# Fitting a minibinder to a MerR family regulator

How does a small protein grip a surface where oily side chains sit among long, charged ones? This site on a bacterial MerR family transcriptional regulator mixes leucines and tyrosines with arginines, a lysine and an aspartate. A binder has to cover the greasy parts without stranding the charges away from water.

Target: MYIGELARRAGCSPKAVRLYESRGLLGAVARAGSYRIYGEQDLVLVQRIRQALGLGFRLDELHGLHRIHEAASWEALARLLRERSTQVQADIRRLQAQQSQLAALERELLECSLETAGTQGACEPALA

Starting binder, three helices and a short tail: SEEAKIEKVVDKMWDKFLEIFLDIYEEDEDENGVTLENLDEVTDKAVDEALDKLEADFYKEMKKNGISPKTQEKAWKKFKKAIKKFFDDDDD

In silico complex, binder last:
């Protein structure tokens, strides 16, 4: 198939396919005259690249995916996915801590507001 | 021949373009992140920046090979068009 059909079936632009090829992620691409010809393995590879990018992998982290049909490549991909999952968990914990800090600050402001209403000037003007 | 010299320069500049382009793409990826949604825009930006950075080297290499200024300008316009076509065209 030519690049237009490959891109359409993969759900991406021809530009995206050209980017992946420029990075060397597609391996050796067959030609018919001046045109590149892609097979079904190229479609699977583009789909895998898009899955990884959608999960936040960098383009340069995907080196070697063109060998994904090999058993060792599947194990390497599984390790990359697990490492990314661990990073995502760390981000979730960080954002939850940030949310807790915001909630604590809001409580302090509300307590300061209630205390000010009762005693006038009990709270510092640090918020002004 | 002059045509052979032009072809040699163009091949060399294509390789240099790819090096510069990928460096720019990866720098933008590091600084701002790249998603499936913005990948085409980031790619377009990196292509344009790489061509801007390459222009001086392209003319310098053409001049070094004895190519006339008029031919240099024609070759540069053709080269930019070929690069943009590679990323933007459907080859079907």
């Amino acid at each position: 198939m030519y690049i237009g059909e490959l891109a359409r079936r993969a759900g991406c632009s021809p530009k995206a396919v050209r980017l992946y090829e420029s990075r060397g992620l597609l391996g050796a691409v067959a030609r018919a005259g001046s045109y590149r010809i892609y097979g079904e393995q190229d479609l699977v590879l583009v789909q895998r690249i898009r899955q990884a990018l959608g999960l936040g992998f960098r383009l340069d982290e995907l080196h070697g995916l063109h060998r994904i049909h090999e058993a060792a490549s599947w194990e390497a991909l599984a390790r990359l996915l697990r490492e990314r999952s661990t990073q995502v968990q760390a981000d979730i914990r960080r954002l939850q801590a940030q949310q807790s800090q915001l909630a604590a600050l809001e409580r302090e402001l509300l307590e300061c507001s209630l205390e000010t209403a009762g005693t006038q000037g009990a709270c510092e003007p640090a918020l002004a | 021949s002059e045509e052979a010299k032009i072809e040699k320069v163009v091949d060399k500049m294509w390789d240099k373009f790819l090096e510069i382009f990928l460096d720019i793409y990866e720098e933008d990826e590091d600084e701002n992140g790249v998603t499936l949604e913005n990948l085409d825009e980031v790619t377009d930006k990196a292509v344009d920046e790489a061509l801007d950075k390459l222009e001086a080297d392209f003319y310098k290499e053409m001049k070094k090979n004895g190519i006339s200024p008029k031919t240099q300008e024609k070759a540069w316009k053709k080269f930019k068009k070929a690069i943009k076509k590679f990323f933007d065209d459907d080859d079907d």

All structures and binding effects here come from a prediction model, not from laboratory tests. Each round makes swaps in the baseline, the best design so far.

## The binder's first loop and its neighboring helices

Problem: What does E29A/L36F/D91E do to the starting design? E29 lies against target R58 and hydrogen-bonds to the L59 backbone. Loop residue L36 rests on target R50, L53 and G54, while D91 grazes target I3 and Y35.

Solution: Computed binding drops sharply, and no reliable pose emerges. Alanine cannot make the side-chain hydrogen bond and phenylalanine may crowd the loop, but their effects cannot be separated.

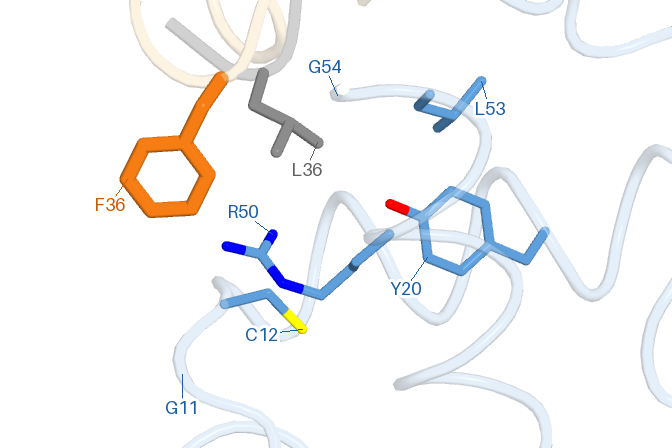
L36F overlaid on the earlier pose near target R50, L53 and G54, with the old side chain gray, the new one orange and target residues blue. The close-ups each come from a single predicted structure, whose polar contacts are dashed; some don't hold up in repeat predictions, and the text doesn't count them.

Problem: How does T43V fare in helix 2, where threonine touches target K15?

Solution: It comes out ahead in the prediction and becomes the baseline. Valine keeps K15 and also reaches target L19. Trading a hydroxyl for a methyl probably suits a spot lined by leucine and the hydrocarbon stem of lysine.

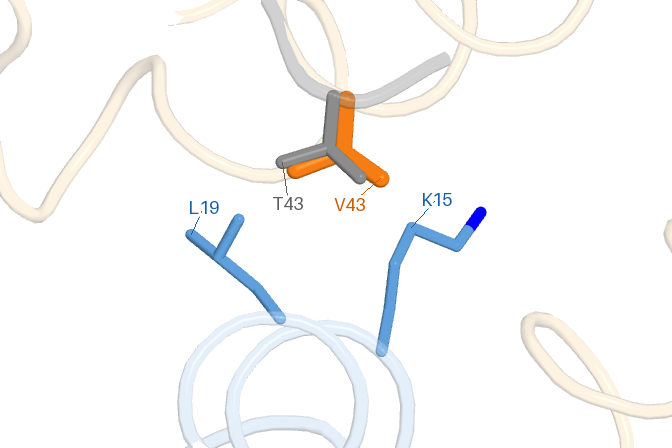
T43V beside target K15 and L19.

## The tail and the charged edges

Problem: What follows from F87Y/D90E? In helix 3, F87 leans on target K15 and R18. In the tail, D90 touches target P14 and makes a backbone hydrogen bond with G4.

Solution: Computed binding holds about level, so the baseline stays. Y87 gives up K15 but hydrogen-bonds to target S22, and binder D92 pairs with target R18. E90 keeps only glancing contacts, so gains and losses may cancel.

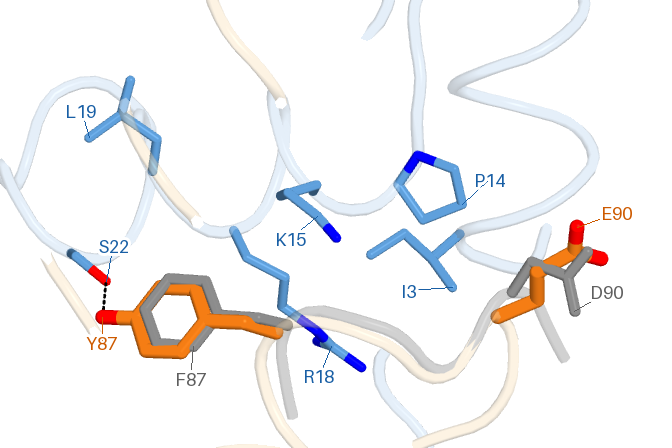
F87Y/D90E with target I3, P14, K15, R18, L19 and S22.

Problem: And D90E alone, at that same contact with target G4 and P14?

Solution: The prediction is essentially unchanged. Glutamate still touches P14 but loses the backbone bond, which apparently contributes little.

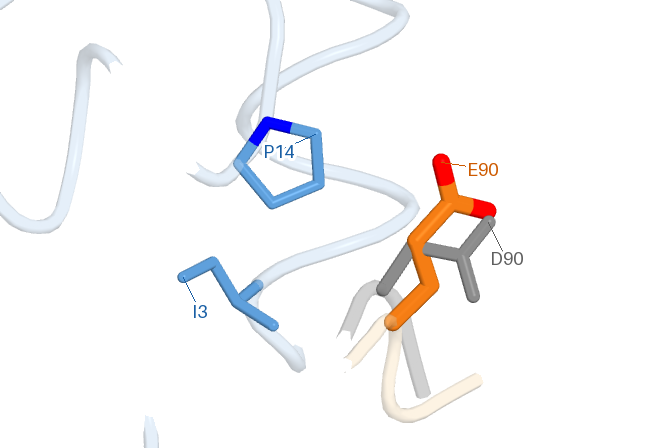
D90E near target I3 and P14.

Problem: What happens with E29Q/D30K in helix 1? E29 meets target R58 and the L59 backbone, and D30 forms a salt bridge with R58.

Solution: The modelled interaction stays about as strong. Glutamine preserves the contacts at 29, while lysine merely brushes R58. Neither negative charge seems essential here.

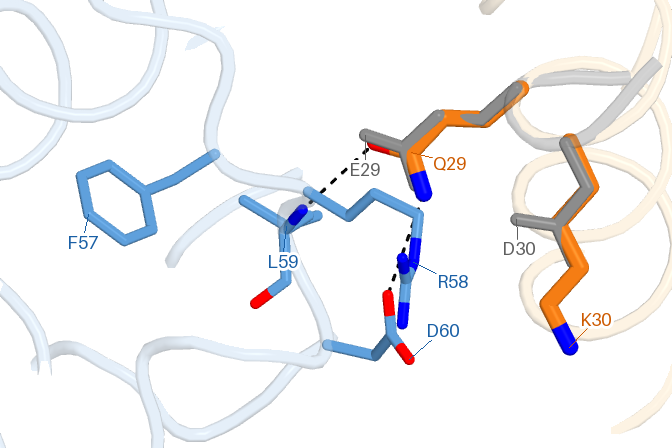
E29Q/D30K alongside target F57, R58, L59 and D60.

Problem: Does F87Y/D92N change matters? F87 lies on target K15 and R18, and the terminal D92 on target Y35.

Solution: Computed binding hardly moves, and the baseline stands. Y87 again exchanges K15 for a hydrogen bond to target S22, which looks like an even trade. N92 only skims the target.

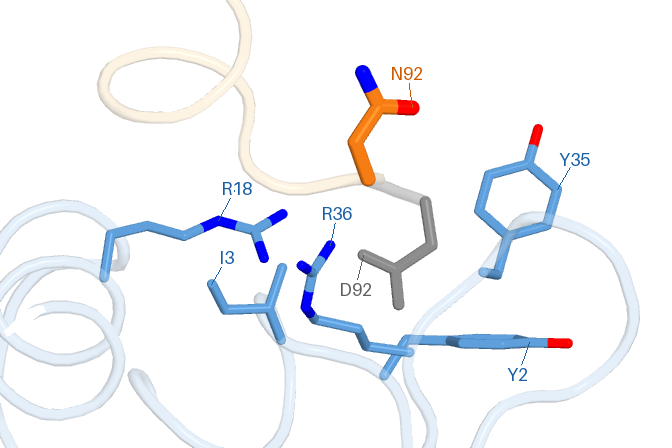
D92N near target Y2, I3, R18, Y35 and R36.

## The helices around target L19

Problem: How does Y25W/E26P/L36Q play out? In helix 1, Y25 covers target L19 and L59, and E26 pairs with target R23 near the like-charged D60. L36 sits on target R50, L53 and G54.

Solution: The variant comes out behind in the prediction. W25 adds R23 and Q36 hydrogen-bonds to R50, but the loop leaves L53 and G54, and binder residues 26 and 30 lose their salt bridges. Proline may also distort the helix.

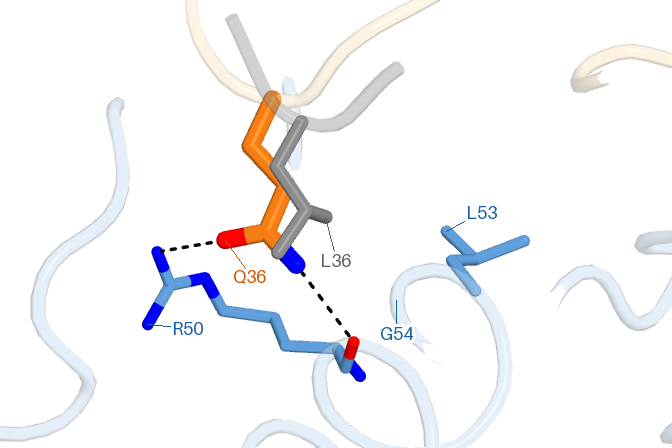
L36Q with target R50, L53 and G54.

Problem: What about F21Y/D40W? F21, in helix 1, presses on target L19. D40, in helix 2, hydrogen-bonds to target S13 and touches K15.

Solution: The modelled interaction gets much weaker, with no dependable pose. A hydroxyl beside leucine could be costly, as could a bulky ring replacing a small hydrogen-bond acceptor.

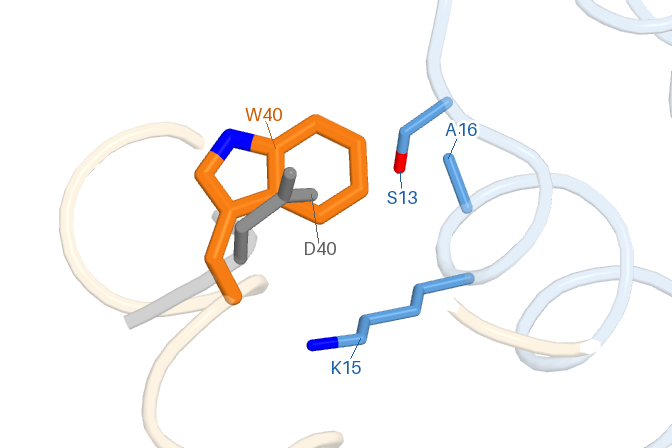
D40W beside target S13, K15 and A16.

Problem: What does L39W/D44W do to helix 2? L39 contacts target A16 and L19, and D44 forms a salt bridge with target K15.

Solution: Computed binding goes down steeply, and the model cannot place the binder with confidence. The tryptophans may be too large for this face, and one removes a charge partner for K15.

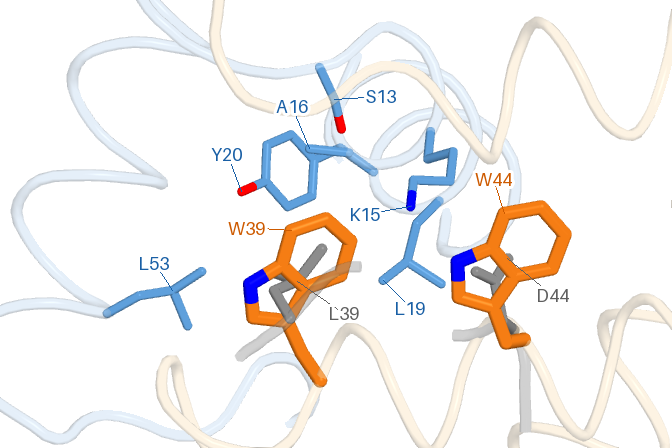
L39W/D44W among target S13, K15, A16, L19, Y20 and L53.

Problem: Where does D30R/L39Q lead? D30 is paired with target R58, and L39 lies against target A16 and L19.

Solution: The modelled interaction gets stronger, making this the baseline. R30 lies along R58 and forms a salt bridge with target D60, while Q39 touches L19 and hydrogen-bonds to target Y20. Binder E26 and E29 also add packing. Arginine plausibly offsets the negative charge those glutamates bring near D60, though this round cannot divide the credit.

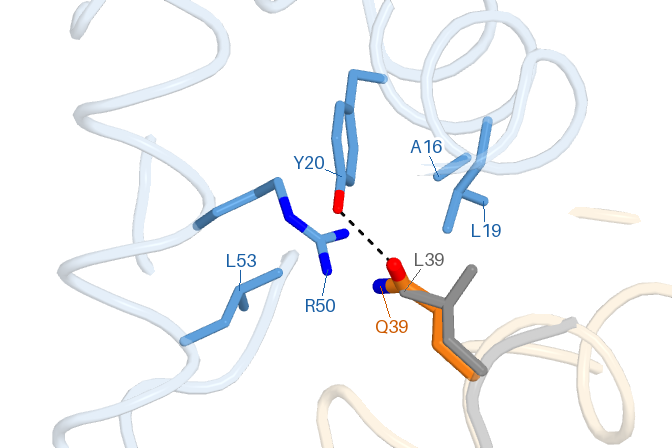
L39Q with target A16, L19, Y20, R50 and L53.

## Contacts across the three helices

Problem: What is the effect of Y25D/D44Q/F86E? Y25 spans target L19 and L59, and D44 pairs with target K15. F86, in helix 3, lies on target R18 and hydrogen-bonds to it through its own backbone.

Solution: The design falls far behind in the prediction and has no trustworthy pose. Stripping away two aromatic rings and a salt bridge likely leaves too little to hold it, even against a positively charged surface.

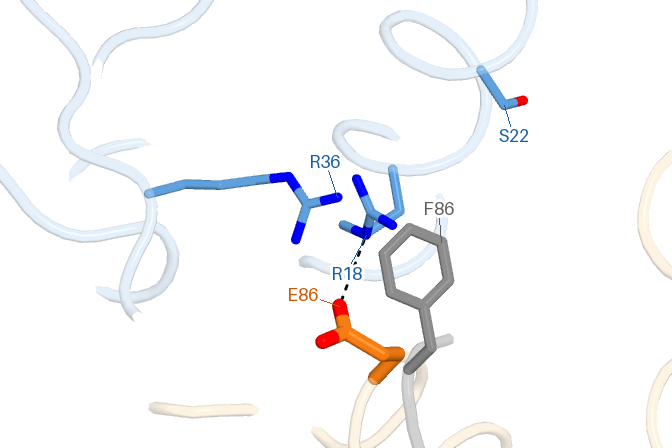
F86E near target R18, S22 and R36.

Problem: How does L22R/R30F/D44S compare? Binder L22, in helix 1, touches target S22 and R23. R30 pairs with target D60, and D44 with target K15.

Solution: Computed binding goes down. Both salt bridges vanish, F30 finds no lasting partner, and R22 and S44 scarcely reach the target. Helix 1 seems to shift, perhaps repelled by target R23: binder F21 leaves L19, and Y25 moves from L59 to S22.

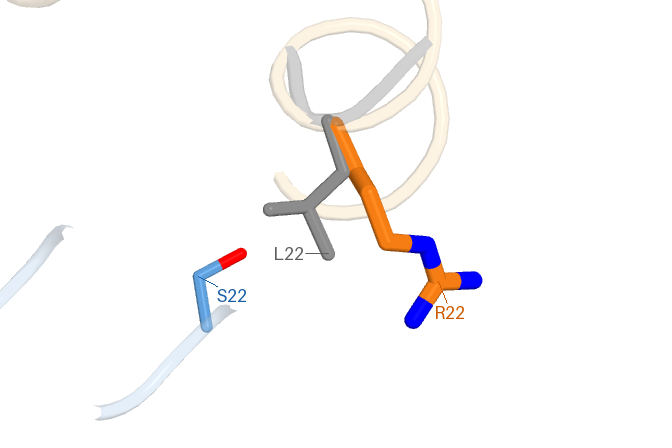
L22R near target S22, with the old binder overlaid on the new pose.

Problem: What comes of E29D/L36I/D92E? E29 contacts target R58 and L59, L36 covers target R50, L53 and G54, and D92 grazes the target's N-terminus.

Solution: It finishes about even in the prediction and is not kept. D29 retains the bond to the L59 backbone, I36 retains R50 and L53, and E92 settles on target Y35. Preserving each side chain's chemistry seems enough, despite some lost packing.

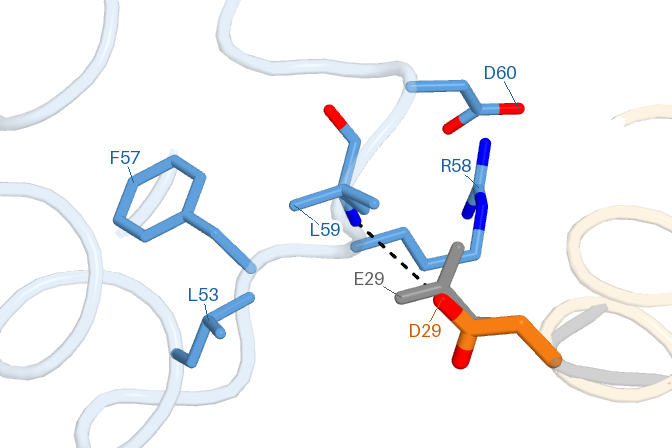
E29D with target L53, F57, R58, L59 and D60.

Problem: How does the interface respond to D40M/F87W? D40 hydrogen-bonds to target S13 beside K15, and F87 rests on target K15 and R18.

Solution: The modelled interaction weakens greatly. M40 touches K15 and A16, and W87 touches R18 and L19, but the S13 bond is gone and binder D44 stops packing against K15. Disrupting this polar cluster may contribute, though the contacts do not fully explain so large a drop.

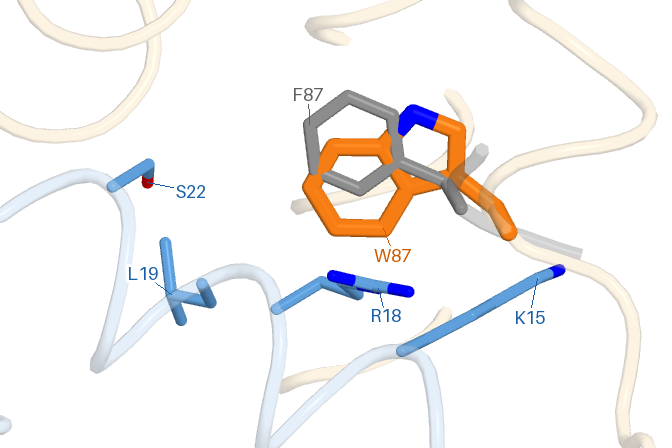
F87W among target K15, R18, L19 and S22.

## The patches at target S22 and Y20

Problem: What does L22F/F87Y/D89G bring? Binder L22 meets target S22 and R23, F87 meets target K15 and R18, and D89 just brushes target P14.

Solution: Computed binding goes up, and all three swaps enter the baseline. F22 extends to target L19, Y87 hydrogen-bonds to S22, and G89 makes only light contact. Binder F86 adds target S22 and R36, and D91 bonds to that arginine's backbone. Since F87Y brought no computed gain in earlier pairings, the larger ring at 22, a more flexible tail or the combination may be responsible.

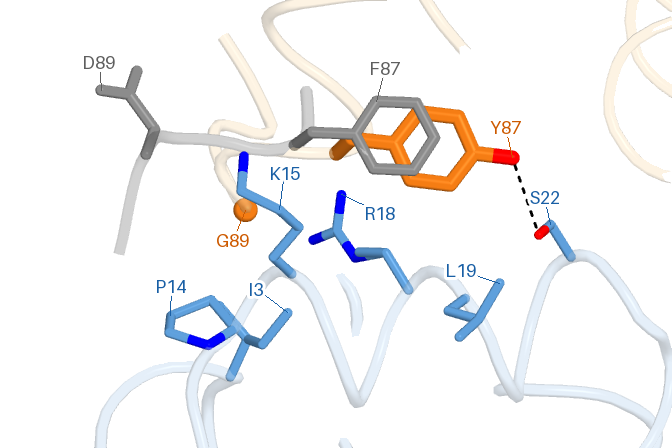
F87Y/D89G with target I3, P14, K15, R18, L19 and S22.

Problem: What happens under Q39M/D88N? Q39 touches target L19 and now hydrogen-bonds to both Y20 and R50. D88, in helix 3, pairs with target K15.

Solution: Computed binding is much the same, so the baseline remains. M39 lies against target A16, L19 and Y20, and N88 still hydrogen-bonds to K15. The tail trades its Y35 and R36 backbone contacts for a salt bridge with target R18. Packing may make up for the lost polar bonds.

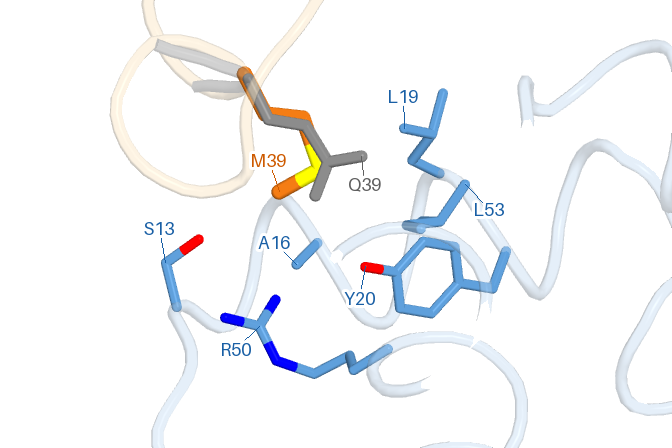
Q39M among target S13, A16, L19, Y20, R50 and L53.

Problem: How does F22K/D90N fare? Binder F22 covers target L19, S22 and R23, while D90 is in faint contact with target R18.

Solution: The variant comes out behind in the prediction. K22 only grazes S22, and N90 has no stable contact. As with arginine at 22, binder F21 leaves L19 and Y25 leaves L59, suggesting that a positive charge here unseats helix 1.

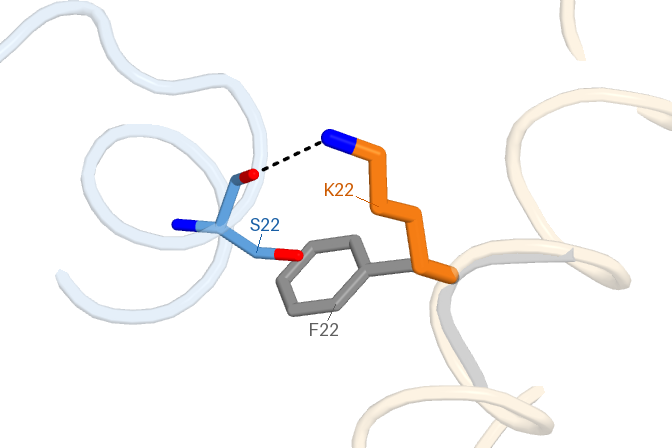
F22K near target S22, with the old binder overlaid on the new pose.

Problem: What does Q39L do alone, restoring leucine where glutamine touches target L19 and bonds to Y20 and R50?

Solution: The modelled interaction is about equal, and Q39 stays. Leucine nestles against target A16, L19 and Y20, apparently serving as well as the hydrogen bonds. This hints that D30R drove the earlier gain from D30R/L39Q, although the baseline has changed since.

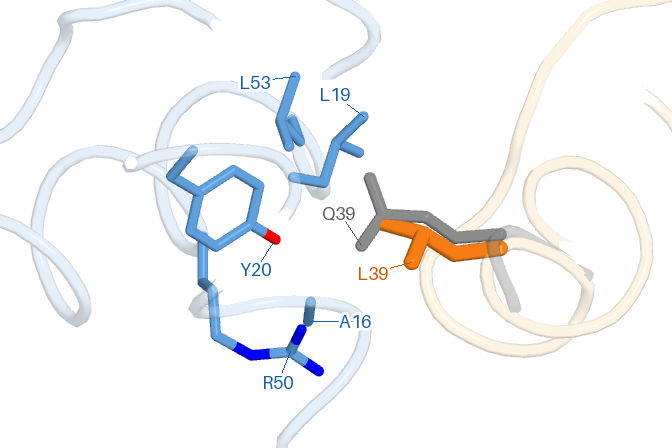
Q39L with target A16, L19, Y20, R50 and L53.

## The assembled interface

The best design carries L22F/D30R/L39Q/T43V/F87Y/D89G. It comes out far ahead of the start in the prediction, with a confidently modelled interface.

Final binder: SEEAKIEKVVDKMWDKFLEIFFDIYEEDERENGVTLENQDEVVDKAVDEALDKLEADFYKEMKKNGISPKTQEKAWKKFKKAIKKFYDGDDD

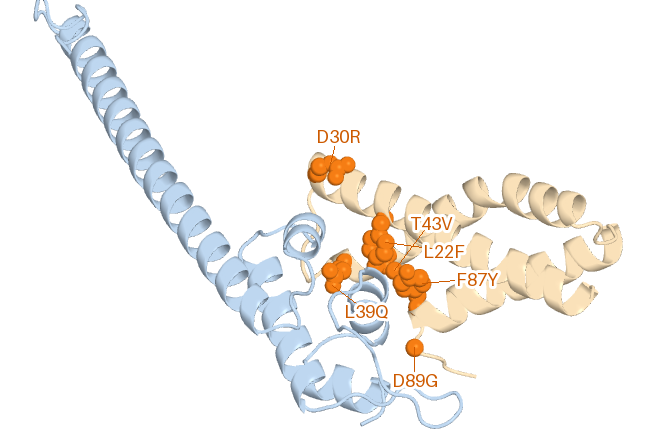
The whole final complex, with the target pale blue, the binder pale orange and side chains that differ from the start as orange spheres.

The predictions favor a hydrophobic cover over target L19, supplied by binder F21, F22, Y25 and V43, with valine the only gain isolated by a single swap. Leucine or isoleucine at binder 36 suits target R50 and L53. Position 39 accepts glutamine, leucine or methionine, and F86 with phenylalanine or tyrosine at 87 covers target R18.

Around that core, the predictions favor matched polar partners: D40 and D44 at target S13 and K15, E26 at target R23, a hydrogen-bond acceptor at 29 for the target L59 backbone, and probably arginine at 30 for target D60. Binder positions 88, 90 and 92 tolerate conservative swaps.

The predictions disfavor positive charge at binder 22, hydrophobic replacements for D40, proline in helix 1, tryptophan at the positions tried, and acids in place of Y25 and F86. Each of these appears only alongside other swaps, so the individual warnings remain inferences.